The binder covers a largely hydrophobic surface of its target, a DUF1772 domain-containing protein from Pteriomorphia. The surface is made mostly of helices, with leucine, isoleucine and phenylalanine side chains interspersed with a few polar ones. A minibinder of 93 residues lays its third helix along it, with some help from its second.

Target sequence: MDLIEGCKIAAVFATGYMAGAGIYISLVEVQSRRSLPPKALWMQFTKSFKMAAKSMILSTLVTASAPTYLYFALEGSRSRNLWLVSPATFLVGSIYTFTVIIPEVNVMLDENVVEKKGEKWLEGAVERWNKRNLFRTLINTANFICTIVAAIRS

Starting binder: EEEDDDDDDDDEDDANLTPEEREEKRAKRRRLRRIARAIMRGPAAFAAEPLEKARRRAGGPAGLLKVPAAAIFFALQYIFMKKWLKMFVKFSV

Folding the sequences together gives this model.
């Protein structure tokens, strides 16, 4: 398997992971934790966020790097510009994550946040995160579809 | 060419650890940072390539006027890849 083929596989797998994990979180995990009392909600949210972040960060780095390499490696190809969709998605997703999502997550990760800000605040913050993550998931799913098309046409 | 970006984190969990456990956690974090930097060397080289191509095609200072969008795009990509890697290390320890 040469490097171009390997990067195509990596790009499709990583973008698929971002989409699939995001869909699973929104359809299953979000629903399952809504019945939890506030302290259990906090424990479940923070544990799940930290554990999921590791694999999702690695995958998102691949969604930027492998398609960027393919764009340059396939110079002259009729469809090589499709490989730029994933790096552009990475930039949009990164801006949204670091300016909108992470600031509130940092407050939510405080072990004493329920005592400091109250139970209603925590429930509201988790619901805001749920909506924000759904938005990221929709973008990542569209990117996954575009990445499949890029791989087929290249 | 930035080699090291040693962040001083206030980690509440460090207060609850023995000195030996605290040093072990810091050593693991340092090791993961070295690995992350090694991984980033490839993408950093890719971020420079479109700028150099545009400069060569244009020949000299006039070429720099034709690259700003590409340079911004790939510079931002590199910057955010660094931010994501720092976060990955933080959550891996």
């Amino acid at each position: 398997m040469d490097l171009i083929e390997g990067c195509k596989i990596a790009a499709v797998f990583a973008t698929g992971y971002m989409a699939g994990a995001g869909i699973y979180i929104s359809l299953v995990e979000v629903q399952s934790r809504r019945s939890l009392p506030p302290k259990a909600l906090w424990m479940q949210f923070t544990k799940s966020f930290k554990m999921a972040a590791k694999s999702m960060i690695l995958s998102t780095l691949v969604t930027a790097s492998a398609p960027t390499y393919l764009y340059f490696a396939l110079e002259g190809s009729r469809s090589r510009n499709l490989w730029l969709v994933s790096p552009a998605t990475f930039l949009v997703g990164s801006i949204y994550t670091f300016t909108v999502i992470i600031p509130e997550v940092n407050v939510m990760l405080d072990e004493n946040v329920v005592e400091k800000k109250g139970e209603k605040w925590l429930e509201g913050a988790v619901e805001r995160w749920n909506k924000r993550n759904l938005f990221r998931t929709l973008i990542n799913t569209a990117n996954f579809i575009c990445t499949i098309v890029a791989a087929i046409r290249s | 060419e930035e080699e090291d970006d040693d962040d001083d984190d206030d980690d509440e969990d460090d207060a609850n650890l023995t000195p030996e456990e605290r040093e072990e956690k810091r050593a693991k974090r340092r090791r993961l940072r070295r690995i992350a930097r090694a991984i980033m060397r490839g993408p950093a080289a890719f971020a420079a390539e479109p700028l150099e191509k545009a400069r060569r095609r244009a020949g000299g200072p006039a070429g720099l006027l034709k690259v700003p969008a590409a340079a911004i795009f790939f510079a931002l990509q590199y910057i955010f890849m660094k931010k994501w890697l720092k976060m990955f290390v933080k959550f891996s320890v």

All structures and binding outcomes here come from computed models of the complex, and none is measured. Each design alters the reference, meaning the best binder so far, which at first is the starting one. Substitutions always refer to the binder.

True or false: compared with the reference, M87V changes binding very little.

Result: False; predicted binding deteriorates. In the third helix, M87 lies against the target's I57, F98 and I102. Valine keeps I57 and F98 but loses I102, which suggests that this site needs methionine's longer reach.

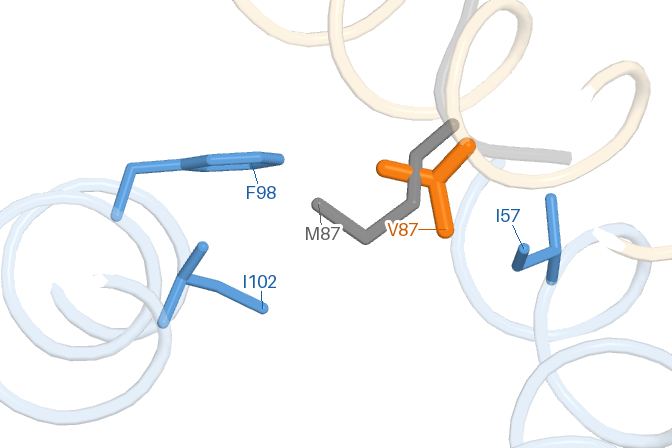
M87V beside the target's I57, F98 and I102, with the old side chain gray, the new one orange and target residues blue. In every panel, a dashed line is a polar contact in that particular model; the text follows the consensus of the predictions, so the two can differ.

Would K83R be a step backward?

Result: No, the prediction is more like standing still. Lysine and arginine both rest on the target's F98 from the third helix. Each offers a long stem and a positive tip, which probably makes them interchangeable here.

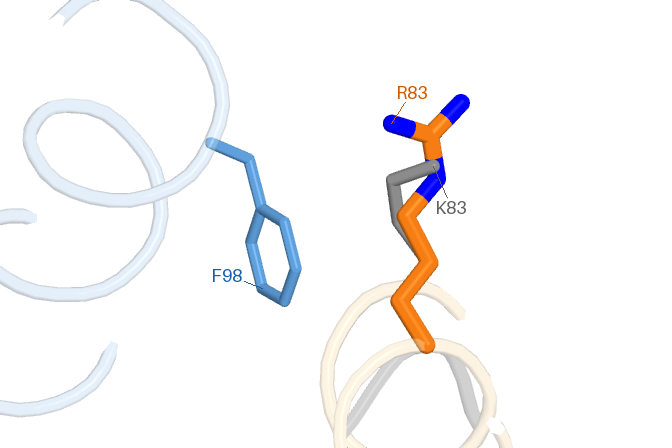
K83R with the target's F98.

Does E49S+F88D make this a weaker binder?

Result: Yes, it is predicted to be weaker. Position 49, in the second helix, has no lasting target contact either way. F88, in the third, covers the target's K54, I57 and L58, whereas aspartate reaches only I57, and the binder's M87 loses I57. Trading a hydrophobic ring for a short, charged group is the likelier cause, though neither substitution is tested alone.

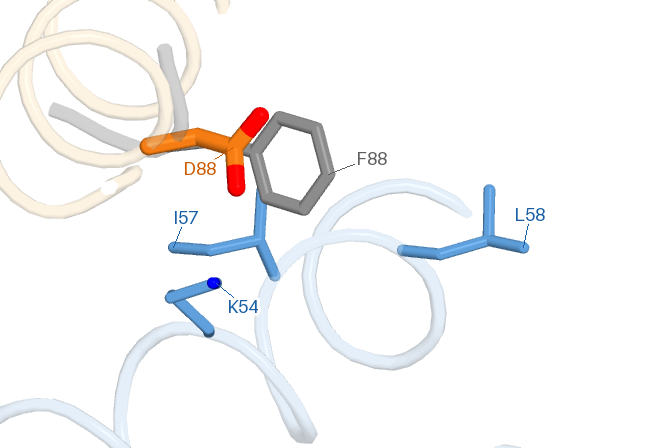
F88D with the target's K54, I57 and L58.

Is the F91W variant predicted to be the better binder?

Result: No, it is predicted to be comparable. Near the end of the third helix, either ring meets the target's F49, A53 and L109, and tryptophan exchanges K50 for I57. Elsewhere, the binder's F73 loses the target's A88, and its D13 approaches the target's like-charged E111. The larger ring seems to fit without adding anything overall.

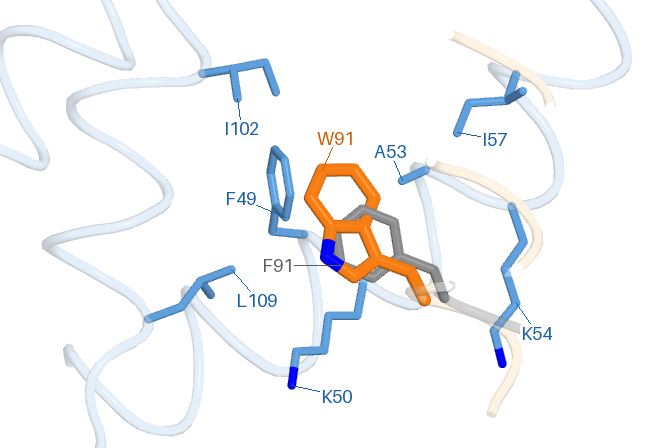
F91W among target residues including F49, K50, A53, I57 and L109.

Does K83M+W84S disrupt association with the target?

Result: Yes, modelled association is disrupted. Methionine preserves the contact of position 83 with the target's F98. W84, however, lies against the target's I57, T60, L61, F90, T97 and F98 and hydrogen-bonds to S94. Serine only grazes I57, F90 and F98, without that bond, and the binder's M87 loses I57. The vacated space is a plausible cause, although the substitutions are not separated.

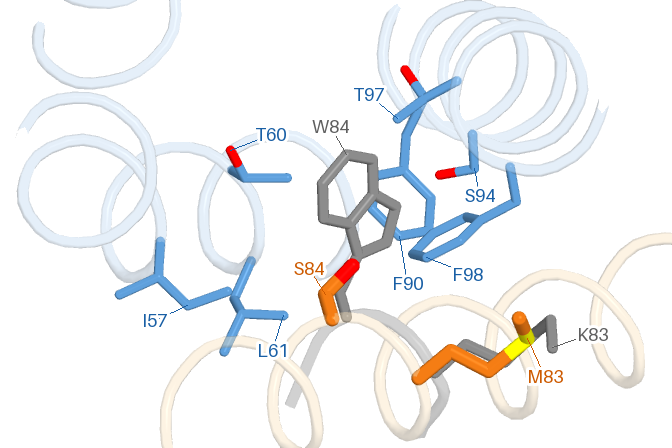
K83M+W84S with the target's I57, T60, L61, F90, S94, T97 and F98.

How does L85E+F88D look for binding?

Result: Very poor; predicted binding deteriorates sharply. In the reference, L85 touches the target's L61, and F88, a helical turn away, covers K54, I57 and L58. The variant cannot be placed reliably on the target, so its contacts are unknown. Putting carboxylates against this greasy patch would probably cost both packing and hydration.

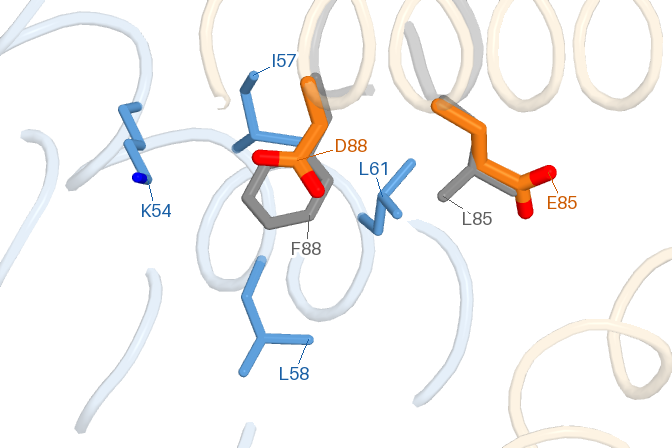
L85E+F88D with the target's K54, I57, L58 and L61.

True or false: compared with the reference, E49K+F80L changes binding very little.

Result: True, according to the prediction. Position 49 stays clear of the target with its charge reversed. At position 80 in the third helix, leucine retains the target's F90, S94 and F98 and swaps I95 for L91, apparently supplying enough hydrophobic surface without a ring.

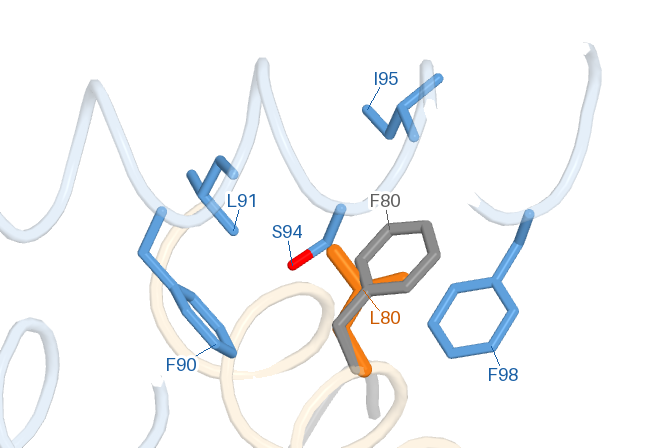
F80L with the target's F90, L91, S94, I95 and F98.

Would F74L+W84H be a step backward?

Result: No, it is a predicted step forward, and this design becomes the reference. In the third helix, L74 keeps the target's F72 but gives up T68. H84 retains T60, F90, F98 and the hydrogen bond to S94, while releasing I57, L61 and T97. The binder's F73 gains the target's L84 and its L85 gains I57, while its M87 loses I57 and its F91 loses A53.

Unlike serine, histidine preserves a ring and the hydrogen bond, which may be what this site needs. That does not explain the improvement, however, and neither substitution can take the credit alone.

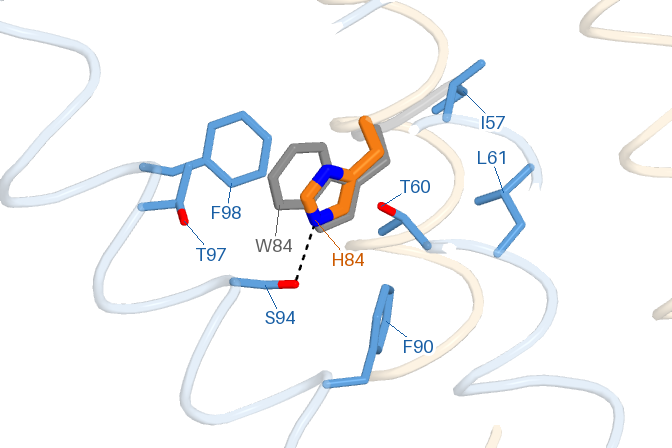
W84H among target residues including T60, F90, S94 and F98.

Does I39V make this a weaker binder?

Result: No, predicted binding is essentially unchanged. Both isoleucine and valine merely brush the target's L61 from the second helix, so removing a carbon probably sacrifices little.

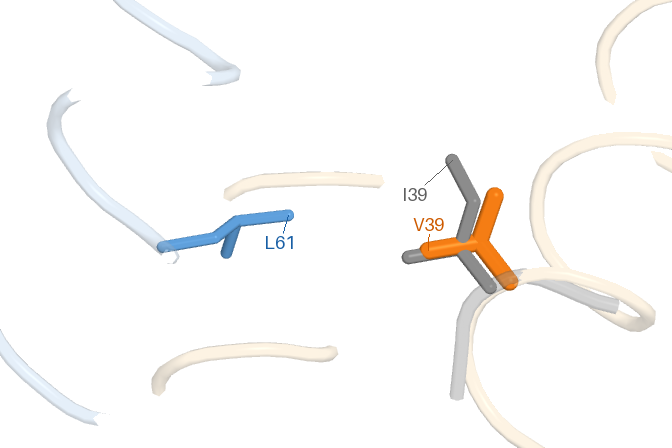
I39V with the target's L61.

Is the P50E variant predicted to be the better binder?

Result: Yes, it is predicted to be better and becomes the reference. P50, in the second helix, touches the target's F72 in the starting design but no longer does so consistently after F74L+W84H. Glutamate restores that contact. The binder's F73 moves from the target's L91 to T68 and F72, and its Q77 switches its hydrogen bond from the target's T68 to the backbone of P87. A longer side chain may reach the ring more easily, or removing proline may relax the helix.

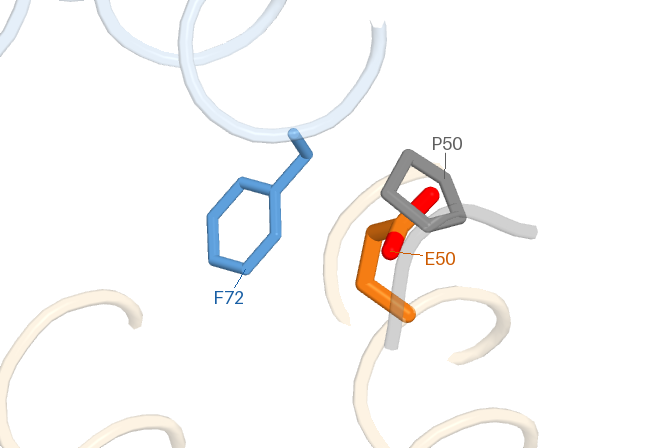
P50E with the target's F72.

Does D7E disrupt association with the target?

Result: No, modelled association is practically unaffected. Position 7 lies in a loop near the binder's acidic N terminus, where neither residue holds a target contact, and the charge is conserved.

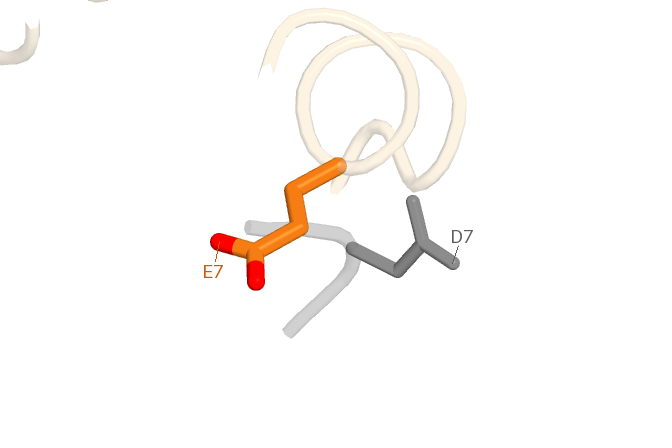
D7E, with the old binder overlaid on the new pose and no target residue near enough to draw.

How does L85F+F88Y look for binding?

Result: Very poor; predicted binding falls steeply. F85 keeps the target's L61 but loses the contact leucine makes with I57, while Y88 meets K54 and I57 just as phenylalanine does in the reference. Further away, the binder's F73 and L74 both lose the target's F72, F73 moves from T68 to L91, and Q77 regains its hydrogen bond to T68. Extra bulk or the new hydroxyl may unsettle the helix, but the contacts do not fully explain so large a drop or show which substitution causes it.

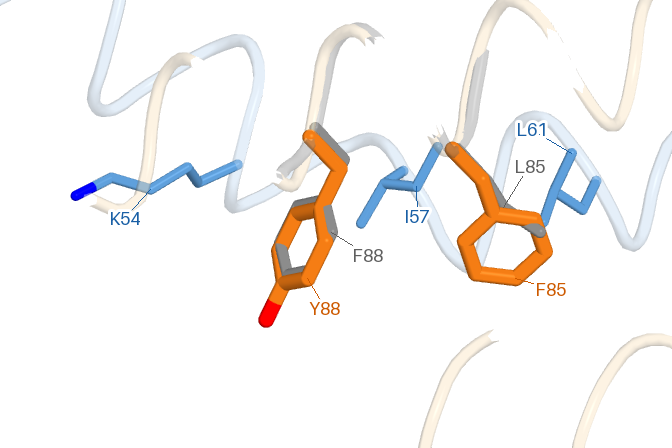
L85F+F88Y with the target's K54, I57 and L61.

True or false: compared with the reference, P43F changes binding very little.

Result: False; predicted binding improves, and this design becomes the reference. Neither proline nor phenylalanine keeps a target contact at this position in the second helix. Yet the binder's M87 regains the target's I57, its F88 regains L58, and its F73 returns to L91 from T68 and F72, while its L85 loses I57. The benefit appears indirect, perhaps through a change in how the binder's helices sit together.

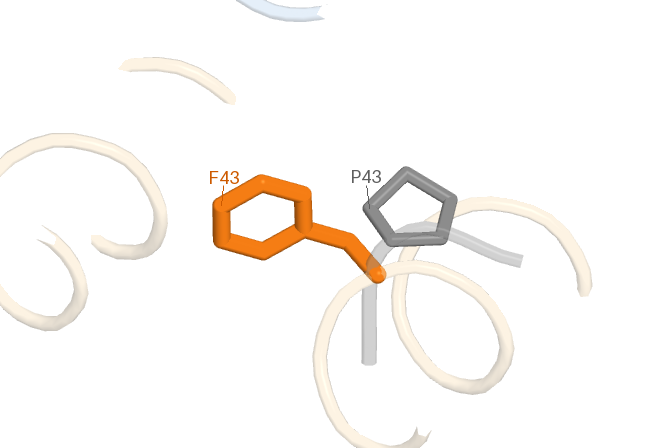
P43F, with no target residue near enough to draw.

Would E50Q be a step backward?

Result: No, predicted binding stays about level. Glutamine leans on the target's F72 as glutamate does. Their similar shape suggests that the earlier gain at position 50 does not depend on negative charge.

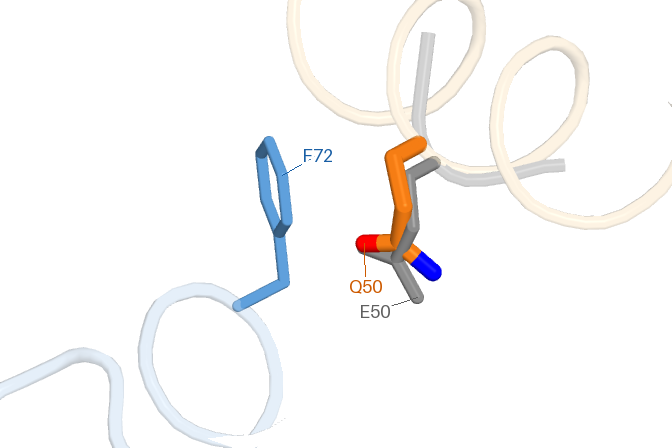
E50Q with the target's F72.

Does F80L make this a weaker binder?

Result: No, predicted binding is about the same. Leucine again keeps the target's F90, S94 and F98 and trades I95 for L91, while the binder's Q77 stops packing against the target's P87. Tested alone, the substitution supports the view that position 80 needs no aromatic ring.

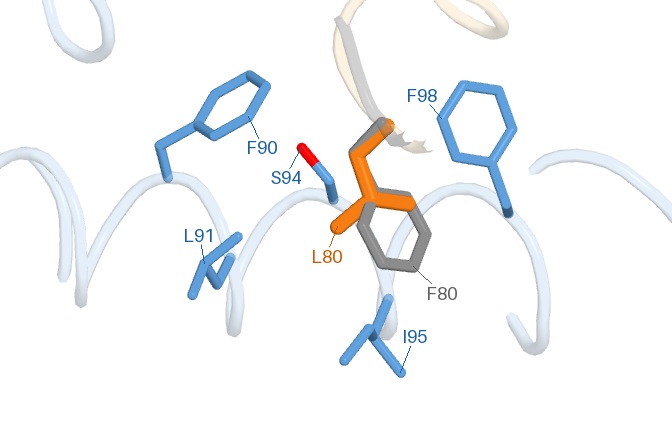
F80L with the target's F90, L91, S94, I95 and F98.

The best design overall carries P43F+P50E+F74L+W84H. It is predicted to bind far better than the starting binder, and its interface is modelled with confidence.

Final binder: EEEDDDDDDDDEDDANLTPEEREEKRAKRRRLRRIARAIMRGFAAFAAEELEKARRRAGGPAGLLKVPAAAIFLALQYIFMKKHLKMFVKFSV

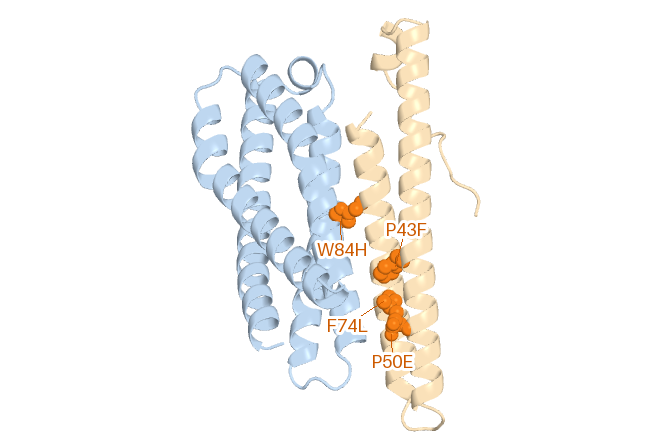
The final complex, with the target pale blue, the binder pale orange and side chains that differ from the start as orange spheres.

For this target, the predictions favor a mostly hydrophobic face on the binder's third helix. Position 87 prefers methionine to valine, reaching the target's I102 as well as I57 and F98. L85 and F88 suit the patch around the target's I57, L58 and L61. Position 84 appears to want a ring that can hydrogen-bond to the target's S94, with histidine, accompanied by L74, in the best design. There is more latitude at 80 (phenylalanine or leucine), 83 (lysine or arginine) and 91 (phenylalanine or tryptophan).

In the second helix, the models favor replacing the prolines, with phenylalanine at 43 and glutamate or glutamine at 50, against the target's F72. The final model also has the binder's F46 on the target's Y69 and F72, its R57 in a salt bridge with E75, and its Q77 bonded to the backbone of P87, though no substitution tests these positions.

The predictions argue against shortening M87 and, on the evidence of paired substitutions, against serine at 84, acidic residues at 85 and 88, or enlarging those two side chains together.